Side-chain requirements of an antibody Fv against a thioredoxin-like fold protein

A surface that mixes exposed aromatic rings with charges of both signs poses a chemical problem: a binder must cover the rings while giving any polar group it buries a partner in place of water. Such a surface was presented by the thioredoxin-like fold domain-containing protein of an Oscillospiraceae bacterium. All structures and effects on binding described here were estimates from computational modelling, and none was measured.

Target sequence: MKKLKVFILKNCPYCIRAIAYINELVKENSAYADIEVEYIDERKDSAIADKYDYFYVPSFYIEEKKVFEGAIDKDGVRKILDKFI

Starting Fv: VH: EVQLVESGAEVKKPGASVKVSCKASGYTLTSHPMHWVRQAPGQRLEWMGWINPYSDYPKYSQKFQDRVTITRDTSASTAYMELSSLRSEDTAIYYCARELTREVGKRYYYSSAVFDYWGQGTLVTVSS VL: QSALTQPASVSGSPGQSITISCTGTSSDVGYSDGVSWFQQHPGKAPKLMLYDVSKRPSGVSSRFSGSKSGNTASLTISGLQAEDEADYYCSSDASDDTVVFGGGTKLTVL

Predicted complex (target, then binder):
């Protein structure tokens, strides 16, 4: 099972957009449908989040490896999802 | 003190290219997205695009996407905007603008479309 | 991409309040609270006056306030002063990850 971890904060604009882009891209392309996405909120899940070495949200991890950190657009999210295909 | 210092004014002929630099000081370039905005004489502000300086991911306005390239050199603390195939209507002041970053606990996030610091502007004149 | 609609000019006397509107669509002003306002004096770079509709950066007077309803954002300047005479621009996030500026409003203080 392919898993994407996305570290977020509730009021972060790029986090809100990243979540929306993931949902849109999965609807637009069935190749992404098997990707399990786990959202980890720094304030709600601090014990989990504190184990990861990032400064900027959103931060994206695949198999415990950071693949992207900070402000991202829809094309950038698509490129991350492409790593699962 | 945060400062954005742009390169000097340029005079170009139609068909040429221009590359404007924006040197950042008082903060780490990768901590804030950089946007480019232009203003023709007596005209409104016009957004050209941005780049995430941490991951080198640009986004361009549809109007400019075929002619603009936005890059950065992290080691020189400098962002760049290059506009090719210049026309007389490209005569304008070109600004770099830093996007606001917010801190929550030990984490940070960027604010979309909030430009807290601007360069002084670079006048590019395109004439034959 | 069309500019957000602002009145071309607004005027007021010292001490009065004025309001500048910024109208877009559901794809920009109506999309999120990512609306900012900039003041620009002649020959100067723009200065951020408000962000997130109504938030003031440090050092910006409380005479500047903002609101939004639907697809229209508003900047209100109370207690007008001569130095408030400038061009004012709104900006908004757009749902396609672009930024849209308004056409600008010249404020005259008479």
């Amino acid at each position: 099972m392919k898993k994407l971890k996305v570290f977020i904060l509730k009021n972060c604009p790029y986090c809100i957009r990243a979540i929306a882009y993931i949902n849109e891209l999965v609807k637009e392309n069935s190749a992404y449908a098997d990707i399990e996405v786990e959202y980890i909120d720094e304030r709600k899940d601090s014990a989990i989040a504190d184990k990861y070495d990032y400064f900027y949200v959103p931060s994206f991890y695949i198999e415990e490896k950071k693949v992207f950190e900070g402000a991202i657009d829809k094309d950038g999210v698509r490129k991350i999802l492409d790593k699962f295909i | 003190e945060v400062q954005l210092v742009e390169s000097g004014a340029e005079v170009k002929k139609p068909g040429a290219s221009v590359k404007v630099s924006c040197k950042a000081s008082g903060y780490t370039l990768t901590s804030h997205p950089m946007h480019w905005v232009r203003q023709a004489p007596g005209q409104r502000l016009e957004w050209m695009g941005w780049i995430n300086p941490y991951s080198d991911y640009p986004k361009y306005s549809q109007k400019f996407q075929d002619r603009v390239t936005i890059t950065r050199d992290t080691s020189a603390s400098t962002a760049y905007m290059e506009l090719s195939s210049l026309r007389s209507e490209d005569t304008a002041i070109y600004y770099c603008a830093r996007e606001l970053t917010r801190e929550v606990g030990k984490r940070y996030y960027y604010s979309s479309a909030v430009f807290d610091y601007w360069g002084q502007g670079t006048l590019v004149t395109v004439s034959s | 991409q069309s500019a957000l609609t602002q009145p071309a000019s607004v005027s007021g006397s010292p001490g009065q309040s004025i309001t500048i509107s910024c109208t877009g669509t559901s794809s920009d002003v109506g999309y999120s609270d990512g609306v900012s306002w900039f003041q620009q004096h002649p020959g100067k770079a723009p200065k951020l006056m408000l962000y997130d509709v109504s938030k003031r950066p440090s050092g910006v007077s409380s005479r500047f306030s903002g609101s939004k309803s639907g697809n229209t954002a508003s900047l209100t300047i109370s207690g007008l002063q001569a130095e408030d005479e400038a061009d004012y621009y709104c900006s908004s996030d757009a749902s396609d990850d672009t930024v849209v500026f308004g056409g600008g409003t010249k404020l005259t203080v008479l």

Numbering ran sequentially along each chain, without an antibody numbering scheme. Binder residues are labelled VH or VL. Each mutant was made from the baseline, the best design up to that point, and compared with it.

VH p.Asn52Gly made the modelled interaction much weaker. In CDR-H2, the asparagine had hydrogen-bonded to the backbone of target Ala71, and the mutant could not be placed reliably on the target. Glycine removed the amide and added flexibility, either of which may have unsettled the loop.

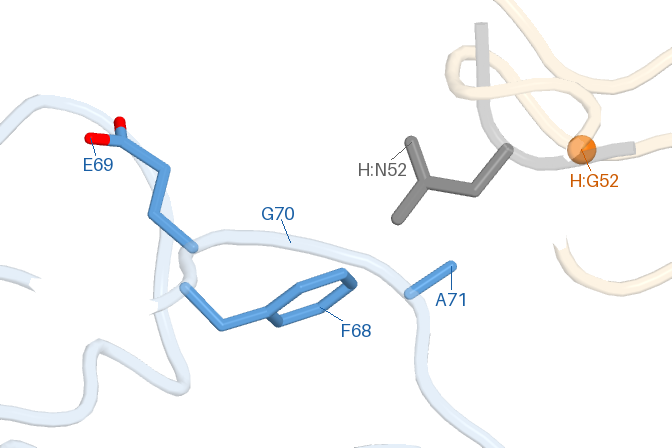
VH p.Asn52Gly near target Glu69, Gly70 and Ala71, with the old side chain gray, the new residue orange and the target blue. These views use one predicted model apiece and draw its polar contacts as dashes; some don't hold up in repeat predictions, and the text doesn't count them.

Together, VH p.Lys106Leu, VH p.Arg107Glu and VL p.Ser95Thr came out far behind in the prediction, with no dependable binding mode. In CDR-H3, the lysine had formed a salt bridge with target Asp50, and the arginine with target Glu42 and Asp50; the serine only grazed target Tyr21. Removing positive charge and placing a carboxylate beside this acidic patch probably caused repulsion.

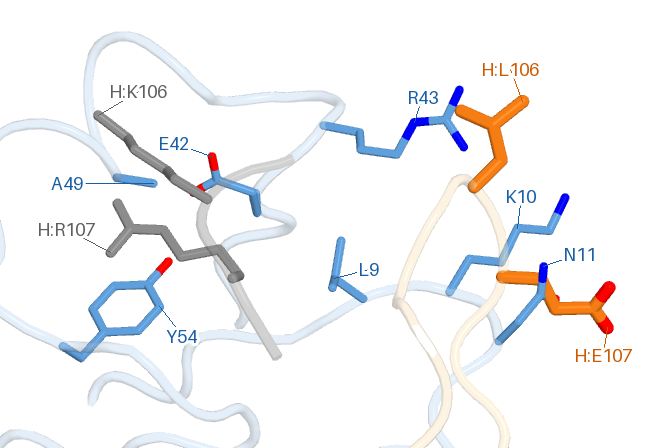
VH p.Arg107Glu and p.Lys106Leu, superposed on the earlier pose, near target Glu42, Arg43 and Tyr54.

The combination of VH p.Thr101Tyr, VH p.Tyr109His and VL p.Asp97Ser was expected to hurt greatly and left the orientation uncertain. The threonine had brushed target Tyr56, while the tyrosine lay against target Cys12, Pro13 and Val57, a nonpolar patch perhaps less suited to histidine. Any benefit from removing the aspartate's charge beside target Asp73 was masked.

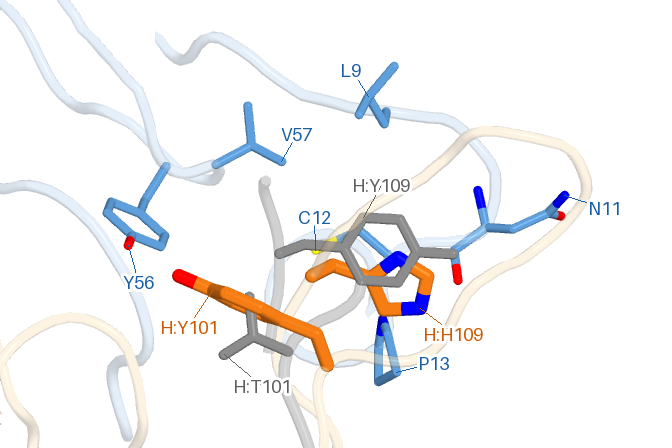
VH p.Tyr109His and p.Thr101Tyr, superposed on the earlier pose, near target Cys12, Pro13, Tyr56 and Val57.

VH p.Ser31Leu, p.Ser55Ala and p.Tyr57Asn were jointly predicted to destabilize the complex severely, and no convincing arrangement emerged. VH Ser31 had touched target Tyr56, VH Ser55 target Phe68, and VH Tyr57 target Phe68 and Gly76. Loss of the aromatic cover was a plausible cause, though it was not isolated.

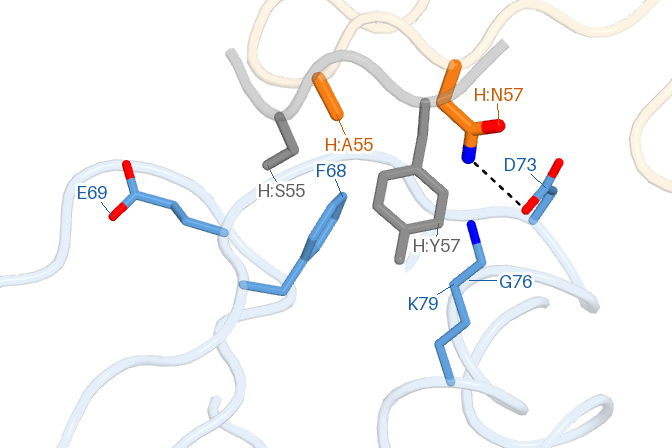
VH p.Tyr57Asn and p.Ser55Ala near target Phe68, Asp73 and Gly76.

With VH p.Arg107His, VH p.Tyr110Leu and VL p.Tyr31Leu, the modelled interaction became far weaker and its geometry unreliable. Histidine, short and mostly neutral, was unlikely to reproduce the arginine's salt bridges. Leucine lacked the flat ring that VH Tyr110 had set among target Tyr14, Tyr56, Gly70 and Ala71. VL Tyr31 had made only marginal contact with target Arg17.

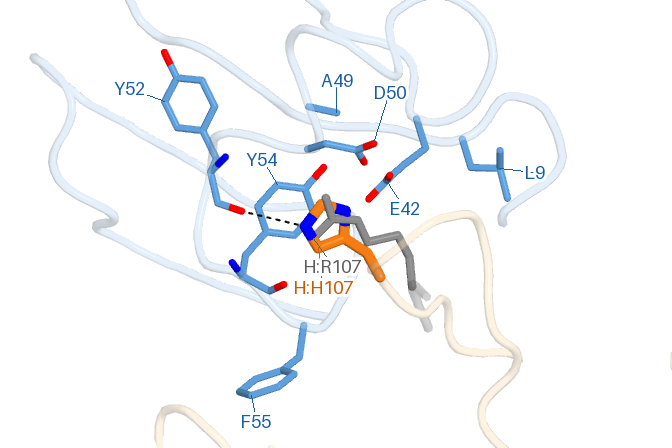
VH p.Arg107His near target Glu42, Asp50 and Tyr54.

VH p.Tyr57Phe came out behind in the prediction. The ring still met target Gly76 but exchanged target Phe68 for Lys79. Since only a hydroxyl had been removed, that group may have helped to position the ring.

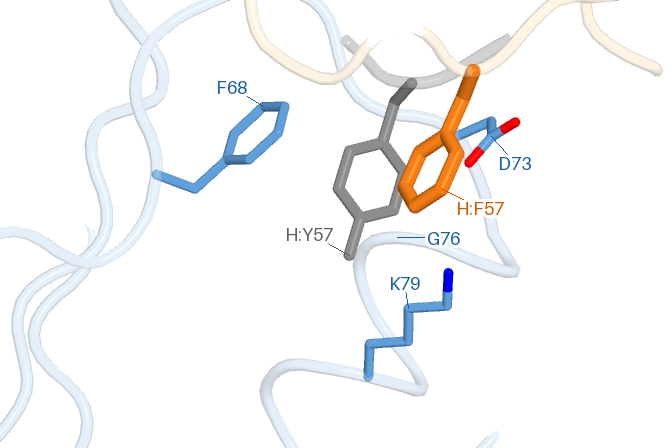
VH p.Tyr57Phe near target Phe68, Gly76 and Lys79.

A mutant carrying VH p.Ser55Tyr, p.Tyr110Asp and p.Ser112Tyr fell far behind in the prediction and could not be positioned with confidence. Aspartate brought charge to the largely nonpolar seat of VH Tyr110. Bulky rings may also have crowded the places where VH Ser55 met target Phe68, and where VH Ser112 touched target Tyr14 and hydrogen-bonded to target Arg17.

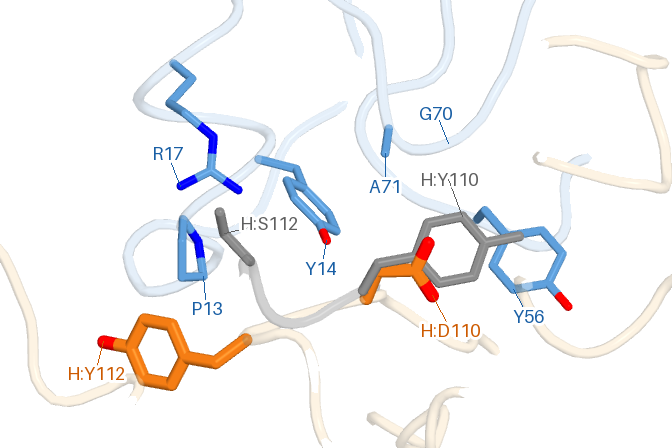
VH p.Tyr110Asp and p.Ser112Tyr near target Tyr14, Arg17 and Tyr56.

On its own, VH p.Arg107Asn was predicted to destabilize the complex greatly, leaving no trustworthy model of it. Besides its salt bridges, the arginine had rested against target Glu42 and Tyr54 and hydrogen-bonded to the backbone of target Ala49 and Tyr54. Asparagine could donate hydrogen bonds but apparently lacked the necessary reach and charge.

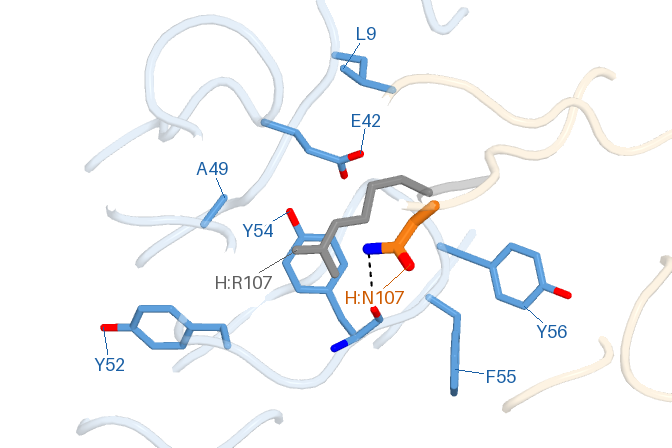
VH p.Arg107Asn near target Glu42, Ala49 and Tyr54.

VH p.Ser31Phe, p.Arg107Lys and p.Ser111Asn were expected to hurt substantially, and the binding mode was unresolved. Lysine kept the charge but not the planar guanidinium, which can hydrogen-bond in several directions. Crowding could equally have contributed, since larger residues replaced VH Ser31 beside target Tyr56 and VH Ser111, which skimmed target Pro13 and Tyr14.

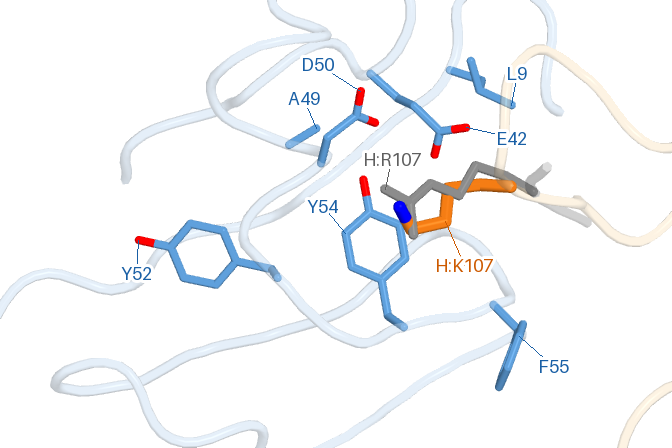
VH p.Arg107Lys near target Glu42, Asp50 and Tyr54.

VH p.Arg102Val made the modelled interaction much stronger, and this mutant became the baseline. Neither residue at this CDR-H3 position touched the target consistently, although VH Ser112 gained contact with target Pro13. The contacts did little to explain so large a change; the β-branched valine may have favored a suitable loop conformation.

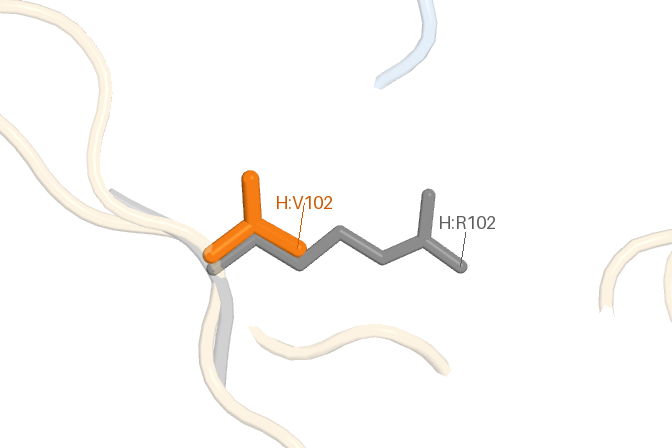
VH p.Arg102Val, with no target residue close enough to be drawn.

Added to this baseline, VH p.Thr101Met, p.Lys106His and p.Arg107Asn came out far behind in the prediction, without a credible placement. The threonine had only grazed target Tyr56, so the likelier cause was loss of the basic pair facing target Glu42 and Asp50.

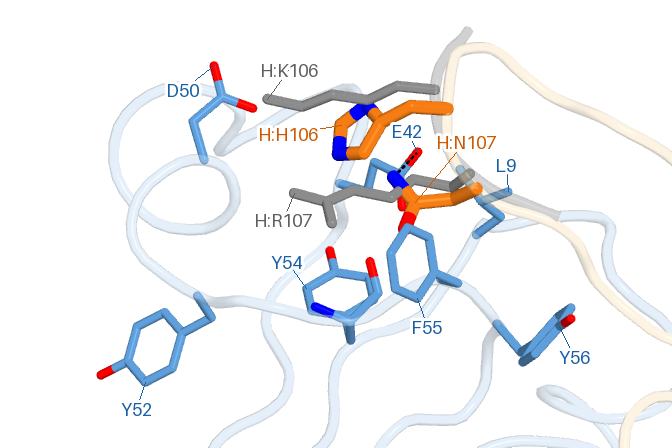
VH p.Arg107Asn and p.Lys106His near target Glu42, Asp50 and Tyr54.

VH p.Ser31Thr, p.Thr101Asp and p.Tyr108Thr together weakened the modelled interaction. VH Thr108 preserved the main-chain hydrogen bonds to target Phe55 and Val57 and still touched target Tyr56, but no longer packed against target Phe55, suggesting that the ring had added useful surface. VH position 31 lost its faint contact with target Tyr56, whereas VH position 101 kept its own. A new hydrogen bond from the VL Ser95 backbone to target Tyr21 did not compensate.

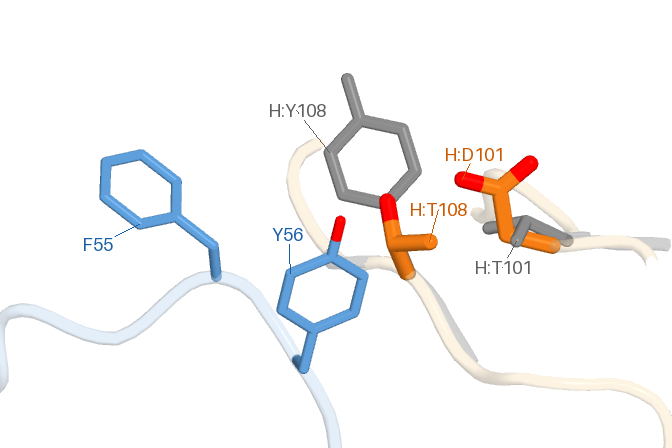
VH p.Tyr108Thr and p.Thr101Asp near target Phe55 and Tyr56.

VH p.Trp50Ser was expected to hurt. The CDR-H2 indole had covered target Ala71, which serine did not reach. VH Asn52 also lost its hydrogen bond there, suggesting that the tryptophan supported its neighbor. Elsewhere, VL Asp97 moved from target Asp73 to Arg17, and VH Tyr109 gained contact with target Leu9.

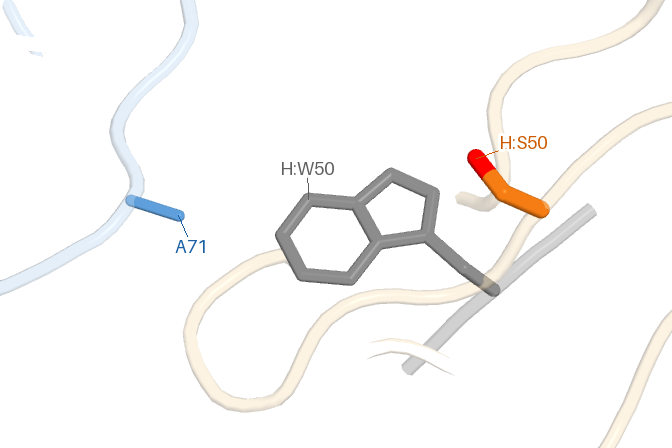
VH p.Trp50Ser near target Ala71.

VH p.Asn52Gly, now in the presence of VH Val102, was again predicted to destabilize the complex, though less severely. The hydrogen bond to target Ala71 disappeared, as did the packing of VL Asp97 against target Asp73. VH Trp50, Pro53 and Tyr109 found contacts with target Tyr14, Ala71 and Leu9 respectively, but these apparently could not replace the amide.

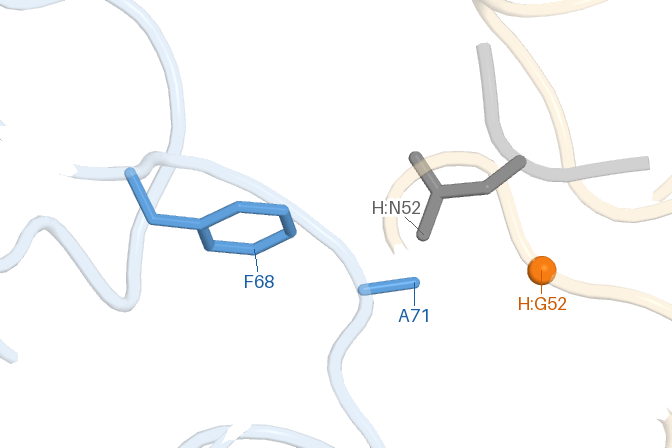
VH p.Asn52Gly near target Phe68 and Ala71.

VH p.Pro33Leu, p.Tyr54Gly and p.Phe115Leu came out far ahead in the prediction and were carried into the baseline. In CDR-H1, leucine reached target Tyr14 and Ala71, where proline had made no lasting contact. Glycine gave up the tyrosine's packing against target Phe68 and Glu69, while VH position 115 stayed away from the target. VH Trp50 gained target Tyr14 and Ile72, VH Asn52 added a hydrogen bond to the backbone of target Glu69, and VL Asp97 escaped repulsion from target Asp73. Added nonpolar packing and a reseated CDR-H2 offered a plausible explanation, but no single substitution could be credited.

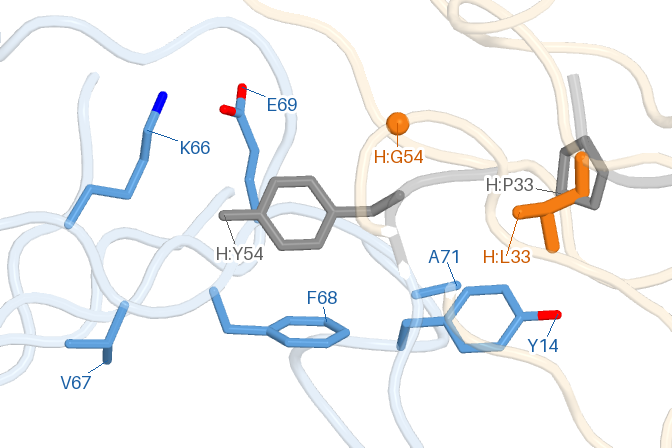
VH p.Tyr54Gly and p.Pro33Leu near target Tyr14, Phe68, Glu69 and Ala71.

The modelled interaction became much weaker with VH p.Asn52Gly, p.Tyr57His and p.Tyr110Lys. Glycine forfeited the hydrogen bonds to the backbone of target Glu69 and Ala71. Histidine retained none of the contacts of VH Tyr57, which by then included hydrogen bonds to target Asp73 and the backbone of target Gly76. Lysine touched only target Ala71. VH Leu33 disengaged, VH Trp50 left target Tyr14 and VH Pro53 met target Tyr56, suggesting a broad displacement.

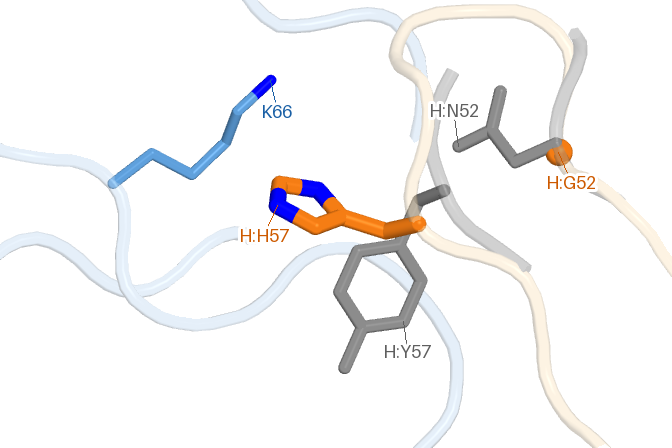
VH p.Tyr57His and p.Asn52Gly near target Lys66, with the old binder superposed on the new pose.

The best design overall therefore carried VH p.Pro33Leu, p.Tyr54Gly, p.Arg102Val and p.Phe115Leu. It was far ahead of the start in the prediction, with a confidently modelled interface.

Final Fv: VH: EVQLVESGAEVKKPGASVKVSCKASGYTLTSHLMHWVRQAPGQRLEWMGWINPGSDYPKYSQKFQDRVTITRDTSASTAYMELSSLRSEDTAIYYCARELTVEVGKRYYYSSAVLDYWGQGTLVTVSS VL: QSALTQPASVSGSPGQSITISCTGTSSDVGYSDGVSWFQQHPGKAPKLMLYDVSKRPSGVSSRFSGSKSGNTASLTISGLQAEDEADYYCSSDASDDTVVFGGGTKLTVL

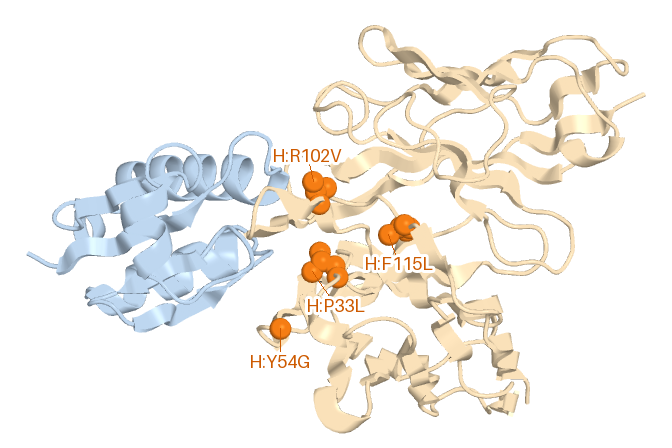
The final complex, with the target pale blue, the binder pale orange and side chains differing from the start as orange spheres.

The predictions favored arginine at VH 107, accompanied by lysine at VH 106, against target Glu42 and Asp50. They also favored tyrosines at VH 108 to 110 along target Phe55, Tyr56, Pro13 and Tyr14, although these were only changed in combinations. Around target Ala71 and Phe68, the preferred side chains were a large ring at VH 50, an amide at VH 52 and a hydroxyl-bearing ring at VH 57. Charge pairing completed the final model, with VH Lys59 meeting target Asp73 and VL Asp93 and Asp97 meeting target Arg17.

Leucine at VH 33 and 115 with glycine at VH 54 was favored as a set, and valine at VH 102 showed that a residue could matter without steady target contact. The predictions argued against shortening or neutralizing VH Arg107, stripping the side chains from VH Trp50 and Asn52, and, less certainly, placing charge in the nonpolar seat of VH Tyr110.